The target is the phage XkdN-like tail assembly chaperone protein (TAC) from Eubacteriales.

Target sequence: MSKKLTIKELLAQKEQLKNKKAKVVDLYIESLDAEIAVVTPSTSIILEAQAEGERDAVRADTYLIFNSVKEPNLKDVELQKAYGCVEPLDIVEKIFLPGEISSIASEIMKLAGYGSVVSRAGKEVKN

Starting minibinder sequence: SAAEEVRRLYREFRRESAEFIERLERAGPDGEELLPAALQYSYEVSREFAGLLRELERRERERQ

Computed backbone of the complex, before any changes:
């Protein structure tokens, strides 16, 4: 049951809201039947991801994932060698399916609070 | 070509978005409060540009 957000509630939640920015969250990857751990991306990582996207749209998402996944360590040199990476970002496309890359990037943005979910309370389209 | 024009617009959007984000960072508490929404919006629009580009480039390849 949702409650209306009040000034009292905002004041009471102040410390909890500050802590939300630093969350580590597990994401289940169906093709791998395993979880990865992701962290909140910084502003600079998000802007640089967009810069990478100028070369290719998929590179924005791969950059974001590469710099936001805490476990497994995608920067591990032996892992990258095993997957035949030419540059570090290659590992993301070697491990994840194209649809997974898009979905993981979206979840990272939502998790970080940059993609806060807003909806009409109790709504169902009747028309 | 349409794809080349969209790619140029994408580059310009990205530059303008980065400048807007920088201004928000410098605008004190009000700007800082808006940063999360601005970054989310910028990232989502960038994805839409990228999707449009991919579709236009696909159609050009099919005509050839």

All structures, and all gains, losses and ties in binding, are computed rather than measured.

The first step puts leucine in place of the binder's Tyr10, and the predicted binding outlook is negative. The tyrosine rests against target Gly53, whereas the leucine variant cannot be placed reliably on the target. A broad ring may cover the surface around a glycine better than a branched chain can. Tyr10 stays.

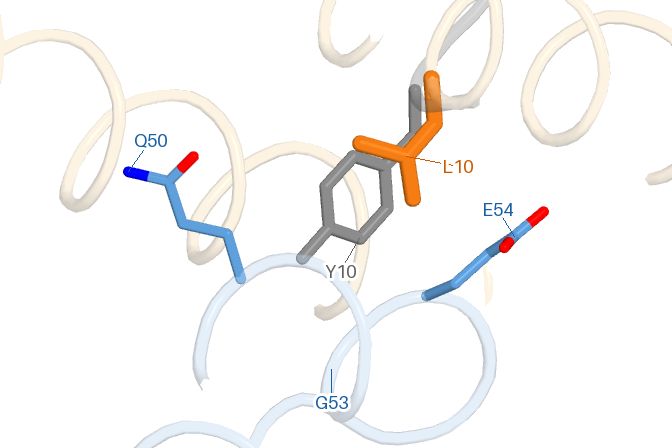
Leucine (orange) in place of Tyr10 (gray), with target Gln50, Gly53 and Glu54 in blue. Only one of the repeated predictions is pictured each time, with dashes for its possible hydrogen bonds; the text goes by what most predictions agree on, which may be fewer bonds.

Asparagine in place of Tyr43, together with glutamine in place of Arg47, pushes predicted binding downward. Tyr43 lies against target Gln50, Leu64 and Met109 and hydrogen-bonds to Asp61. Arg47 forms a salt bridge with that aspartate and hydrogen-bonds to target Ser106 and the Ser102 backbone. The shorter, neutral pair yields no dependable bound arrangement and is dropped, with neither mutation singled out as the cause.

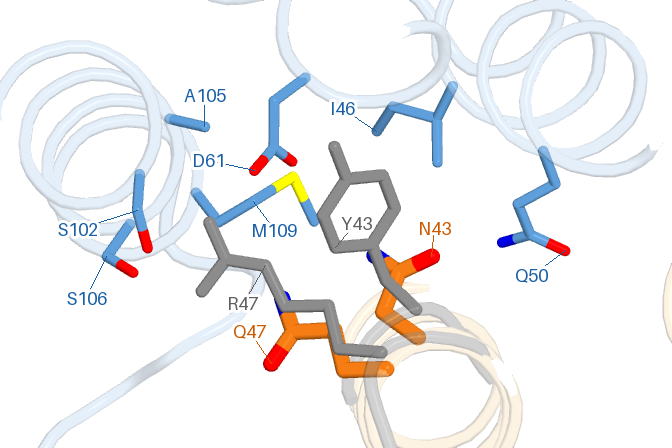
Asparagine and glutamine in place of Tyr43 and Arg47, overlaid on the earlier pose near target Gln50, Asp61, Ser106 and Met109.

With methionine in place of Leu39, the modelled hold on the target is looser than that of the best design so far. Leucine nestles against target Thr43, Ile46 and Leu47, while the variant's placement is uncertain. Both side chains are hydrophobic, so leucine's compact shape may be what matters. It is retained.

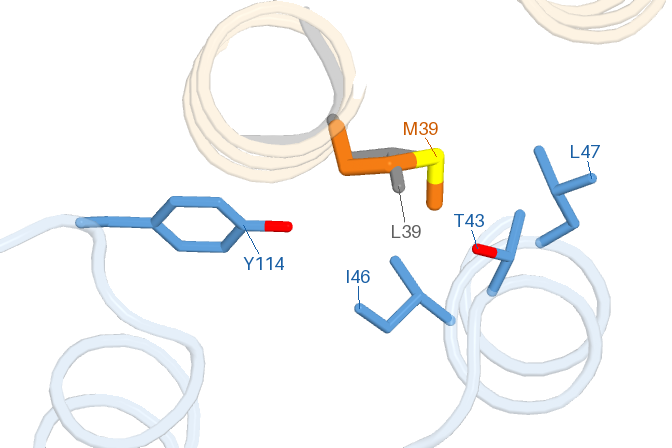
Methionine in place of Leu39, with target Thr43, Ile46, Leu47 and Tyr114.

Leucine in place of Arg14 boosts predicted affinity. Arginine touches target Gln50, Ala51 and Glu54, pairing with the glutamate's charge. Leucine gives up that salt bridge but still meets Gln50 and Glu54, which suggests that nonpolar packing on their side-chain carbons is worth more here. Leu14 is carried forward.

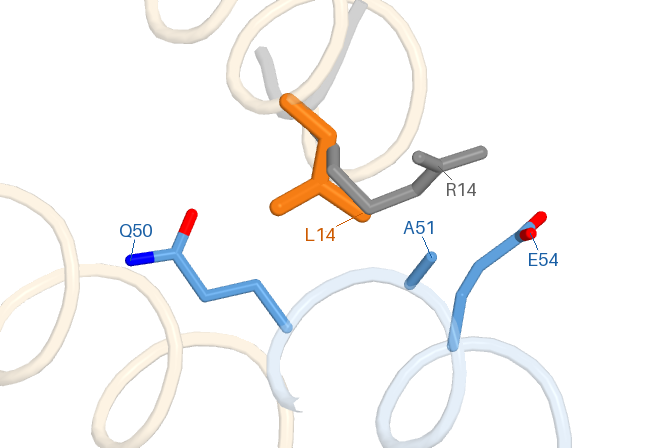
Leucine in place of Arg14, with target Gln50, Ala51 and Glu54.

For lysine in place of Arg47, the computed binding outlook is positive. Lysine loses the hydrogen bonds to target Ser102 and Ser106, but packs against Asp61 and preserves that salt bridge. Elsewhere, binder Arg54 pairs with target Asp56, and Leu14 loses touch with target Glu54. The charge pair at position 47 seems more important than the serine bonds, and Lys47 is kept.

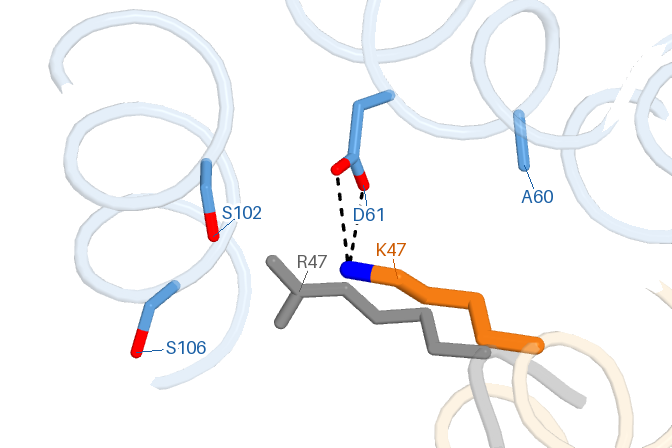
Lysine in place of Arg47, with target Ala60, Asp61, Ser102 and Ser106.

The next step, tyrosine in place of Glu22 and glutamine in place of Arg54, moves expected binding upward. Neither residue at position 22 makes a lasting target contact in this comparison. Position 54 trades its salt bridge with target Asp56 for a hydrogen bond to the Ala57 backbone. That trade may help, but the two mutations cannot be separated here, and both are adopted.

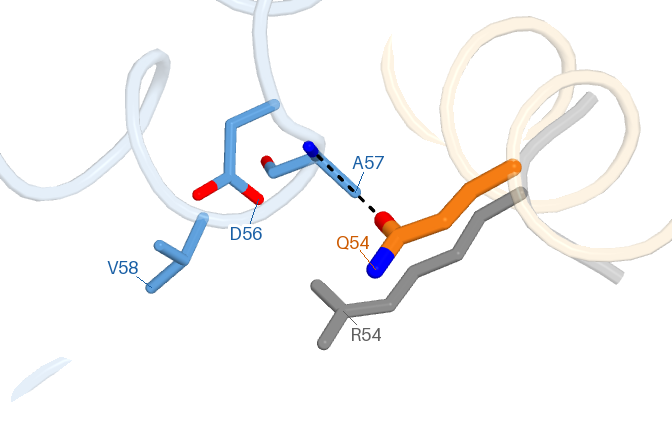
Glutamine in place of Arg54, with target Asp56, Ala57 and Val58.

Judged against the best design so far, alanine in place of Ser46 gives a firmer predicted hold. Both residues sit against target Gln50, and binder Ile21 regains contact with target Leu47. Alanine favors helices and has no hydroxyl to bury, either of which could explain the gain. Ala46 joins the design.

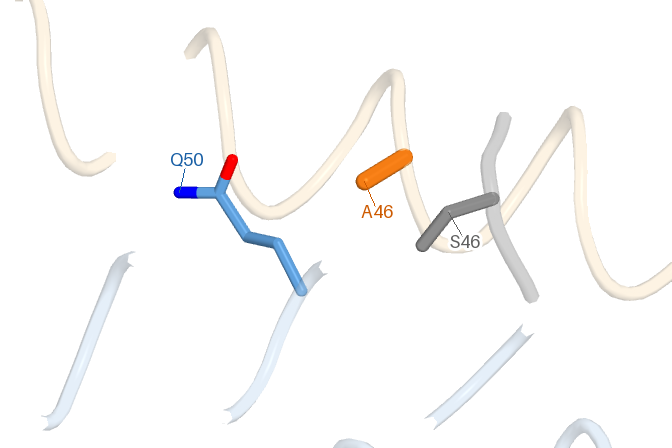
Alanine in place of Ser46, beside target Gln50.

Glutamate in place of Gly51 compromises modelled affinity. Either residue only grazes target Ala57, so the contacts do not explain the loss. A negative charge may be unwelcome near the target's acidic residues, and Gly51 remains.

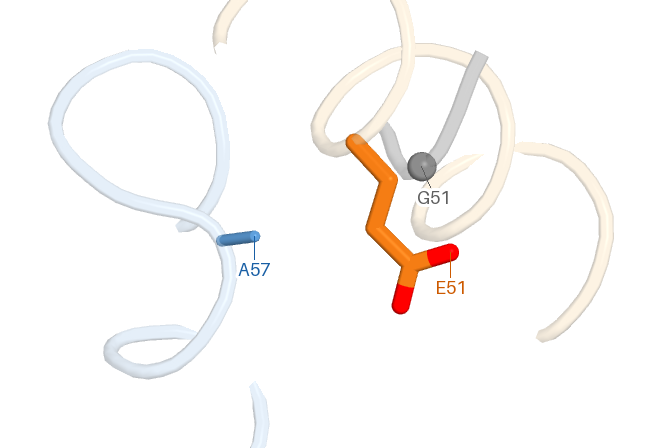
Glutamate in place of Gly51, beside target Ala57.

With arginine in place of Glu32, the predicted binding outlook is neutral. Neither side chain engages the target consistently, which probably explains why reversing the charge matters so little. The design keeps Glu32.

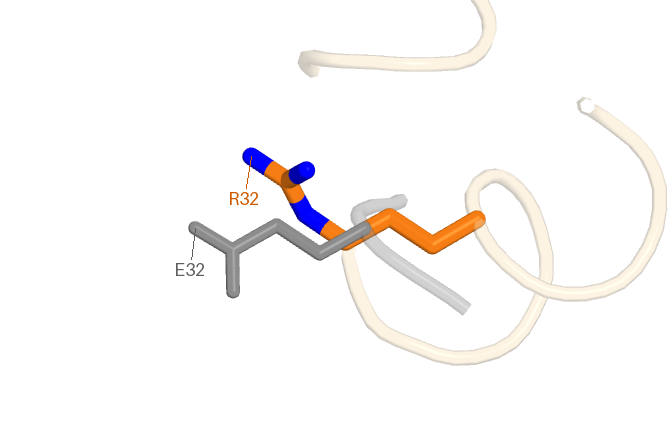
Arginine in place of Glu32, with no target residue near enough to show.

Histidine in place of Ile21 drives computed binding sharply downward. Both touch target Leu47, but binder Tyr10 loses its contact with target Gly53 and its hydrogen bonds to the Gln50 and Glu54 backbones. New contacts from binder Arg7 and Leu39 do not compensate. A polar ring may suit the leucine poorly and shift how the helix sits. Ile21 stays.

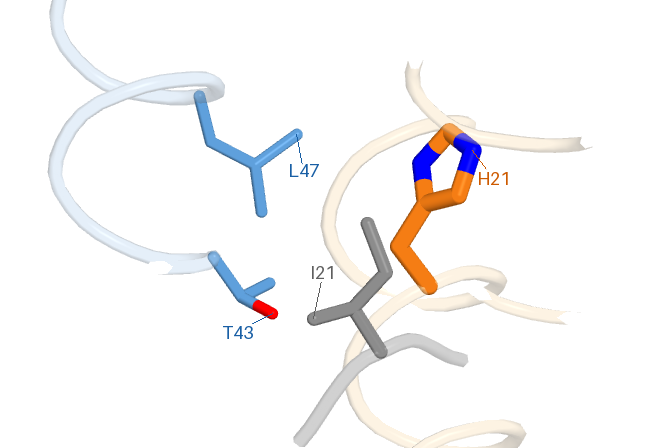
Histidine in place of Ile21, with target Thr43 and Leu47.

Combining alanine in place of Ser17, glycine in place of Pro36 and isoleucine in place of Gln40 makes the modelled hold firmer. Position 17 loses a faint contact with target Gln50, and position 36 goes from packing against target Gly113 to skimming it and Ala112. Where Gln40 only brushes target Met109, Ile40 settles against Gly113 and Tyr114. Binder Tyr22 also reaches target Thr43, while Ile21 leaves target Leu47. The new hydrophobic packing is a plausible contributor, though no mutation is tested alone. All three go forward.

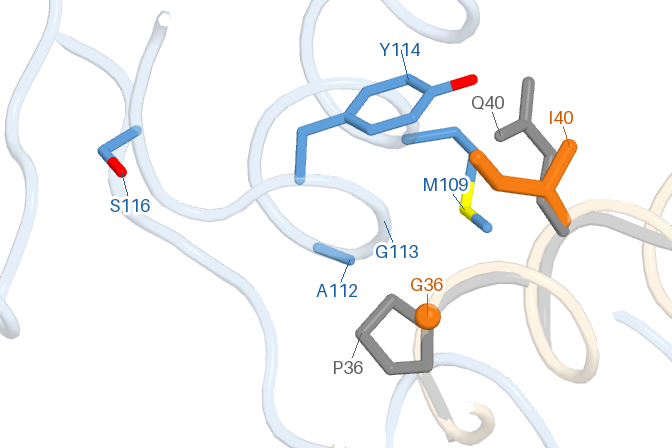
Glycine and isoleucine in place of Pro36 and Gln40, with target Met109, Ala112, Gly113 and Tyr114.

Tryptophan in place of Arg11 severely compromises predicted affinity. Arginine both leans on target Glu54 and forms a salt bridge with it. Tryptophan touches target Ala51 and Glu54 but cannot pair charges. Binder Tyr10 also loses target Gly53, although Lys47 gains target Ala60. Lost charge and added bulk may both contribute, and Arg11 is retained.

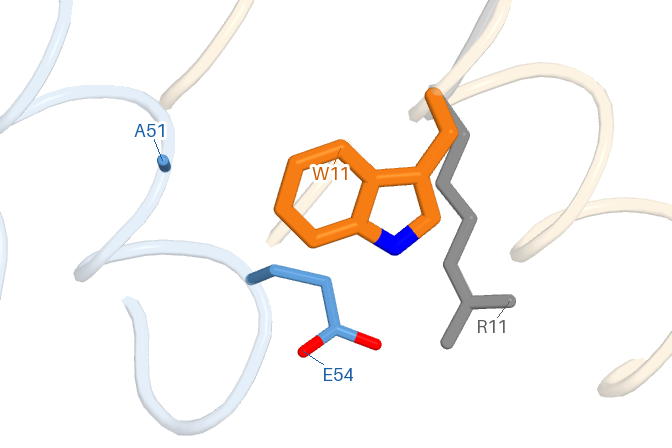
Tryptophan in place of Arg11, with target Ala51 and Glu54.

For arginine in place of Leu14, glutamate in place of Ala27 and lysine in place of Ala37, the computed binding outlook is strongly negative. Arg14 restores its salt bridge with target Glu54 and still meets Ala51, but lacks leucine's contact with Gln50. Position 27 stays out of the interface, and Lys37 just brushes target Gly113. Binder Tyr10 and Ala50 both lose target Gly53. The result fits the earlier preference for Leu14, though the other mutations may share the blame. None is kept.

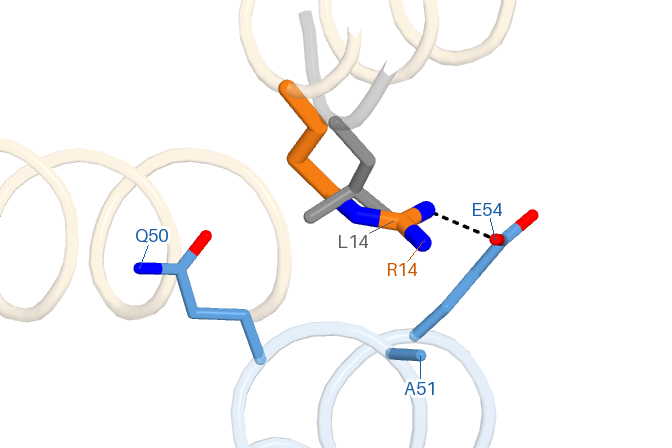
Arginine in place of Leu14, with target Gln50, Ala51 and Glu54.

Leucine in place of Tyr22, with valine in place of the binder's Leu53, sends expected binding steeply downward. By now Tyr22 spans target Thr43 and Leu47, whereas leucine reaches only Leu47. Valine loses a marginal contact with target Glu54, and binder Leu14 and Ala50 lose target Ala51 and Gly53, respectively. The ring's reach may matter, as may valine's poorer fit in a helix. Both mutations are discarded.

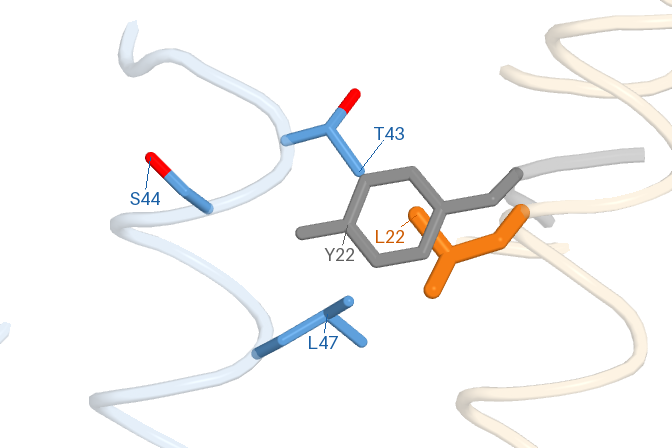
Leucine in place of Tyr22, with target Thr43, Ser44 and Leu47.

With alanine in place of Leu34 and arginine in place of Gln54, the predicted hold is about as firm as that of the best design so far. Position 34 has no stable target contact either way. Arginine packs against target Ala57 instead of bonding to its backbone, and binder Glu25 loses its packing on target Thr43. Position 54 appears tolerant of both residues, hinting that Tyr22 helped in the earlier paired gain. The design is left unchanged.

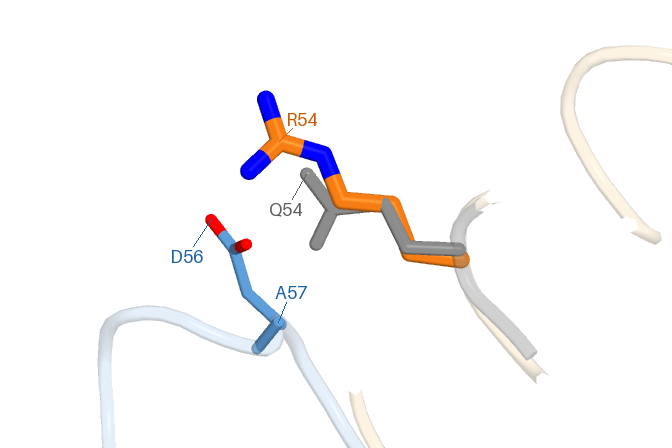
Arginine in place of Gln54, with target Asp56 and Ala57.

Tyrosine in place of Arg11, plus alanine in place of Ile40, greatly weakens modelled affinity. No trustworthy complex emerges to show new contacts. The step removes both the charge that pairs with target Glu54 and the bulk that covers target Gly113 and Tyr114, so either loss could be responsible. Arg11 and Ile40 stay.

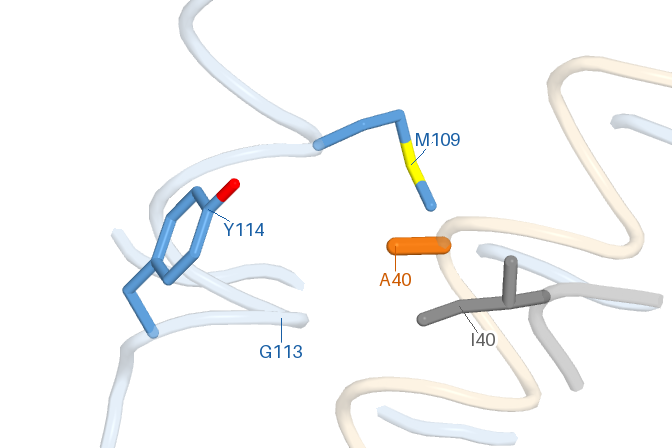
Alanine in place of Ile40, with target Met109, Gly113 and Tyr114.

For alanine in place of Leu39, the predicted binding outlook is strongly negative. Leucine rests on target Ile46, while the variant has no convincing docked position. A methyl group is probably too small to fill this space. Since methionine also fares worse, the site seems to select for shape as well as size, and Leu39 remains.

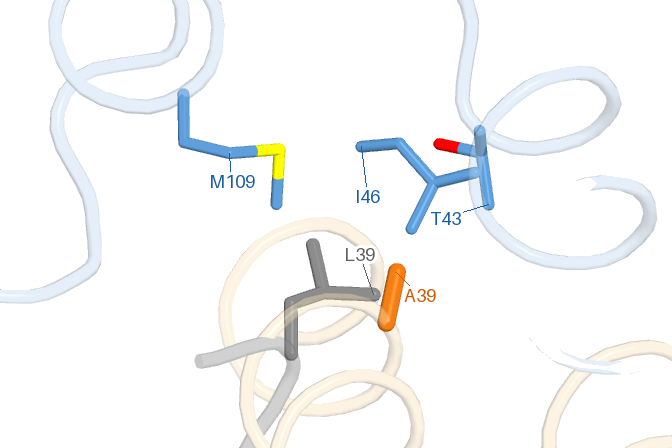
Alanine in place of Leu39, with target Thr43, Ile46 and Met109.

The best design overall carries Leu14, Ala17, Tyr22, Gly36, Ile40, Ala46, Lys47 and Gln54. It is predicted to bind far better than the starting design, with a confidently modelled interface.

Final sequence: SAAEEVRRLYREFLREAAEFIYRLERAGPDGEELLGAALIYSYEVAKEFAGLLQELERRERERQ

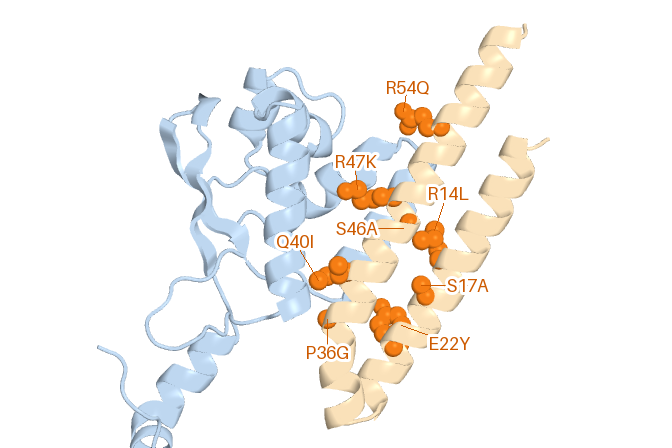
The final complex, with the target pale blue, the binder pale orange and the mutated side chains as orange spheres.

On the binder's first helix, the predictions favor an aromatic Tyr10 over target Gly53, a positive Arg11 beside target Glu54, and a nonpolar Leu14 against target Gln50 and Ala51. Farther along, they favor a hydrophobic Ile21 and a broad Tyr22, the latter spanning target Thr43 and Leu47.

On the second helix, they favor branched hydrophobic side chains, with Leu39 on target Ile46 and Ile40 on target Gly113 and Tyr114. A small Ala46 suits target Gln50, while Tyr43 and Lys47 meet target Asp61 with a hydrogen bond and a positive charge. The evidence for Tyr22, Ile40 and Tyr43 comes only from combined mutations, so it is less certain.

The predictions disfavor shrinking or lengthening Leu39, putting a polar ring at binder position 21, exchanging Arg11 for an aromatic residue, or adding an acid at binder position 51. They also suggest weighing each salt bridge in its setting: facing the same target glutamate, arginine is preferred at position 11, yet leucine does better at position 14.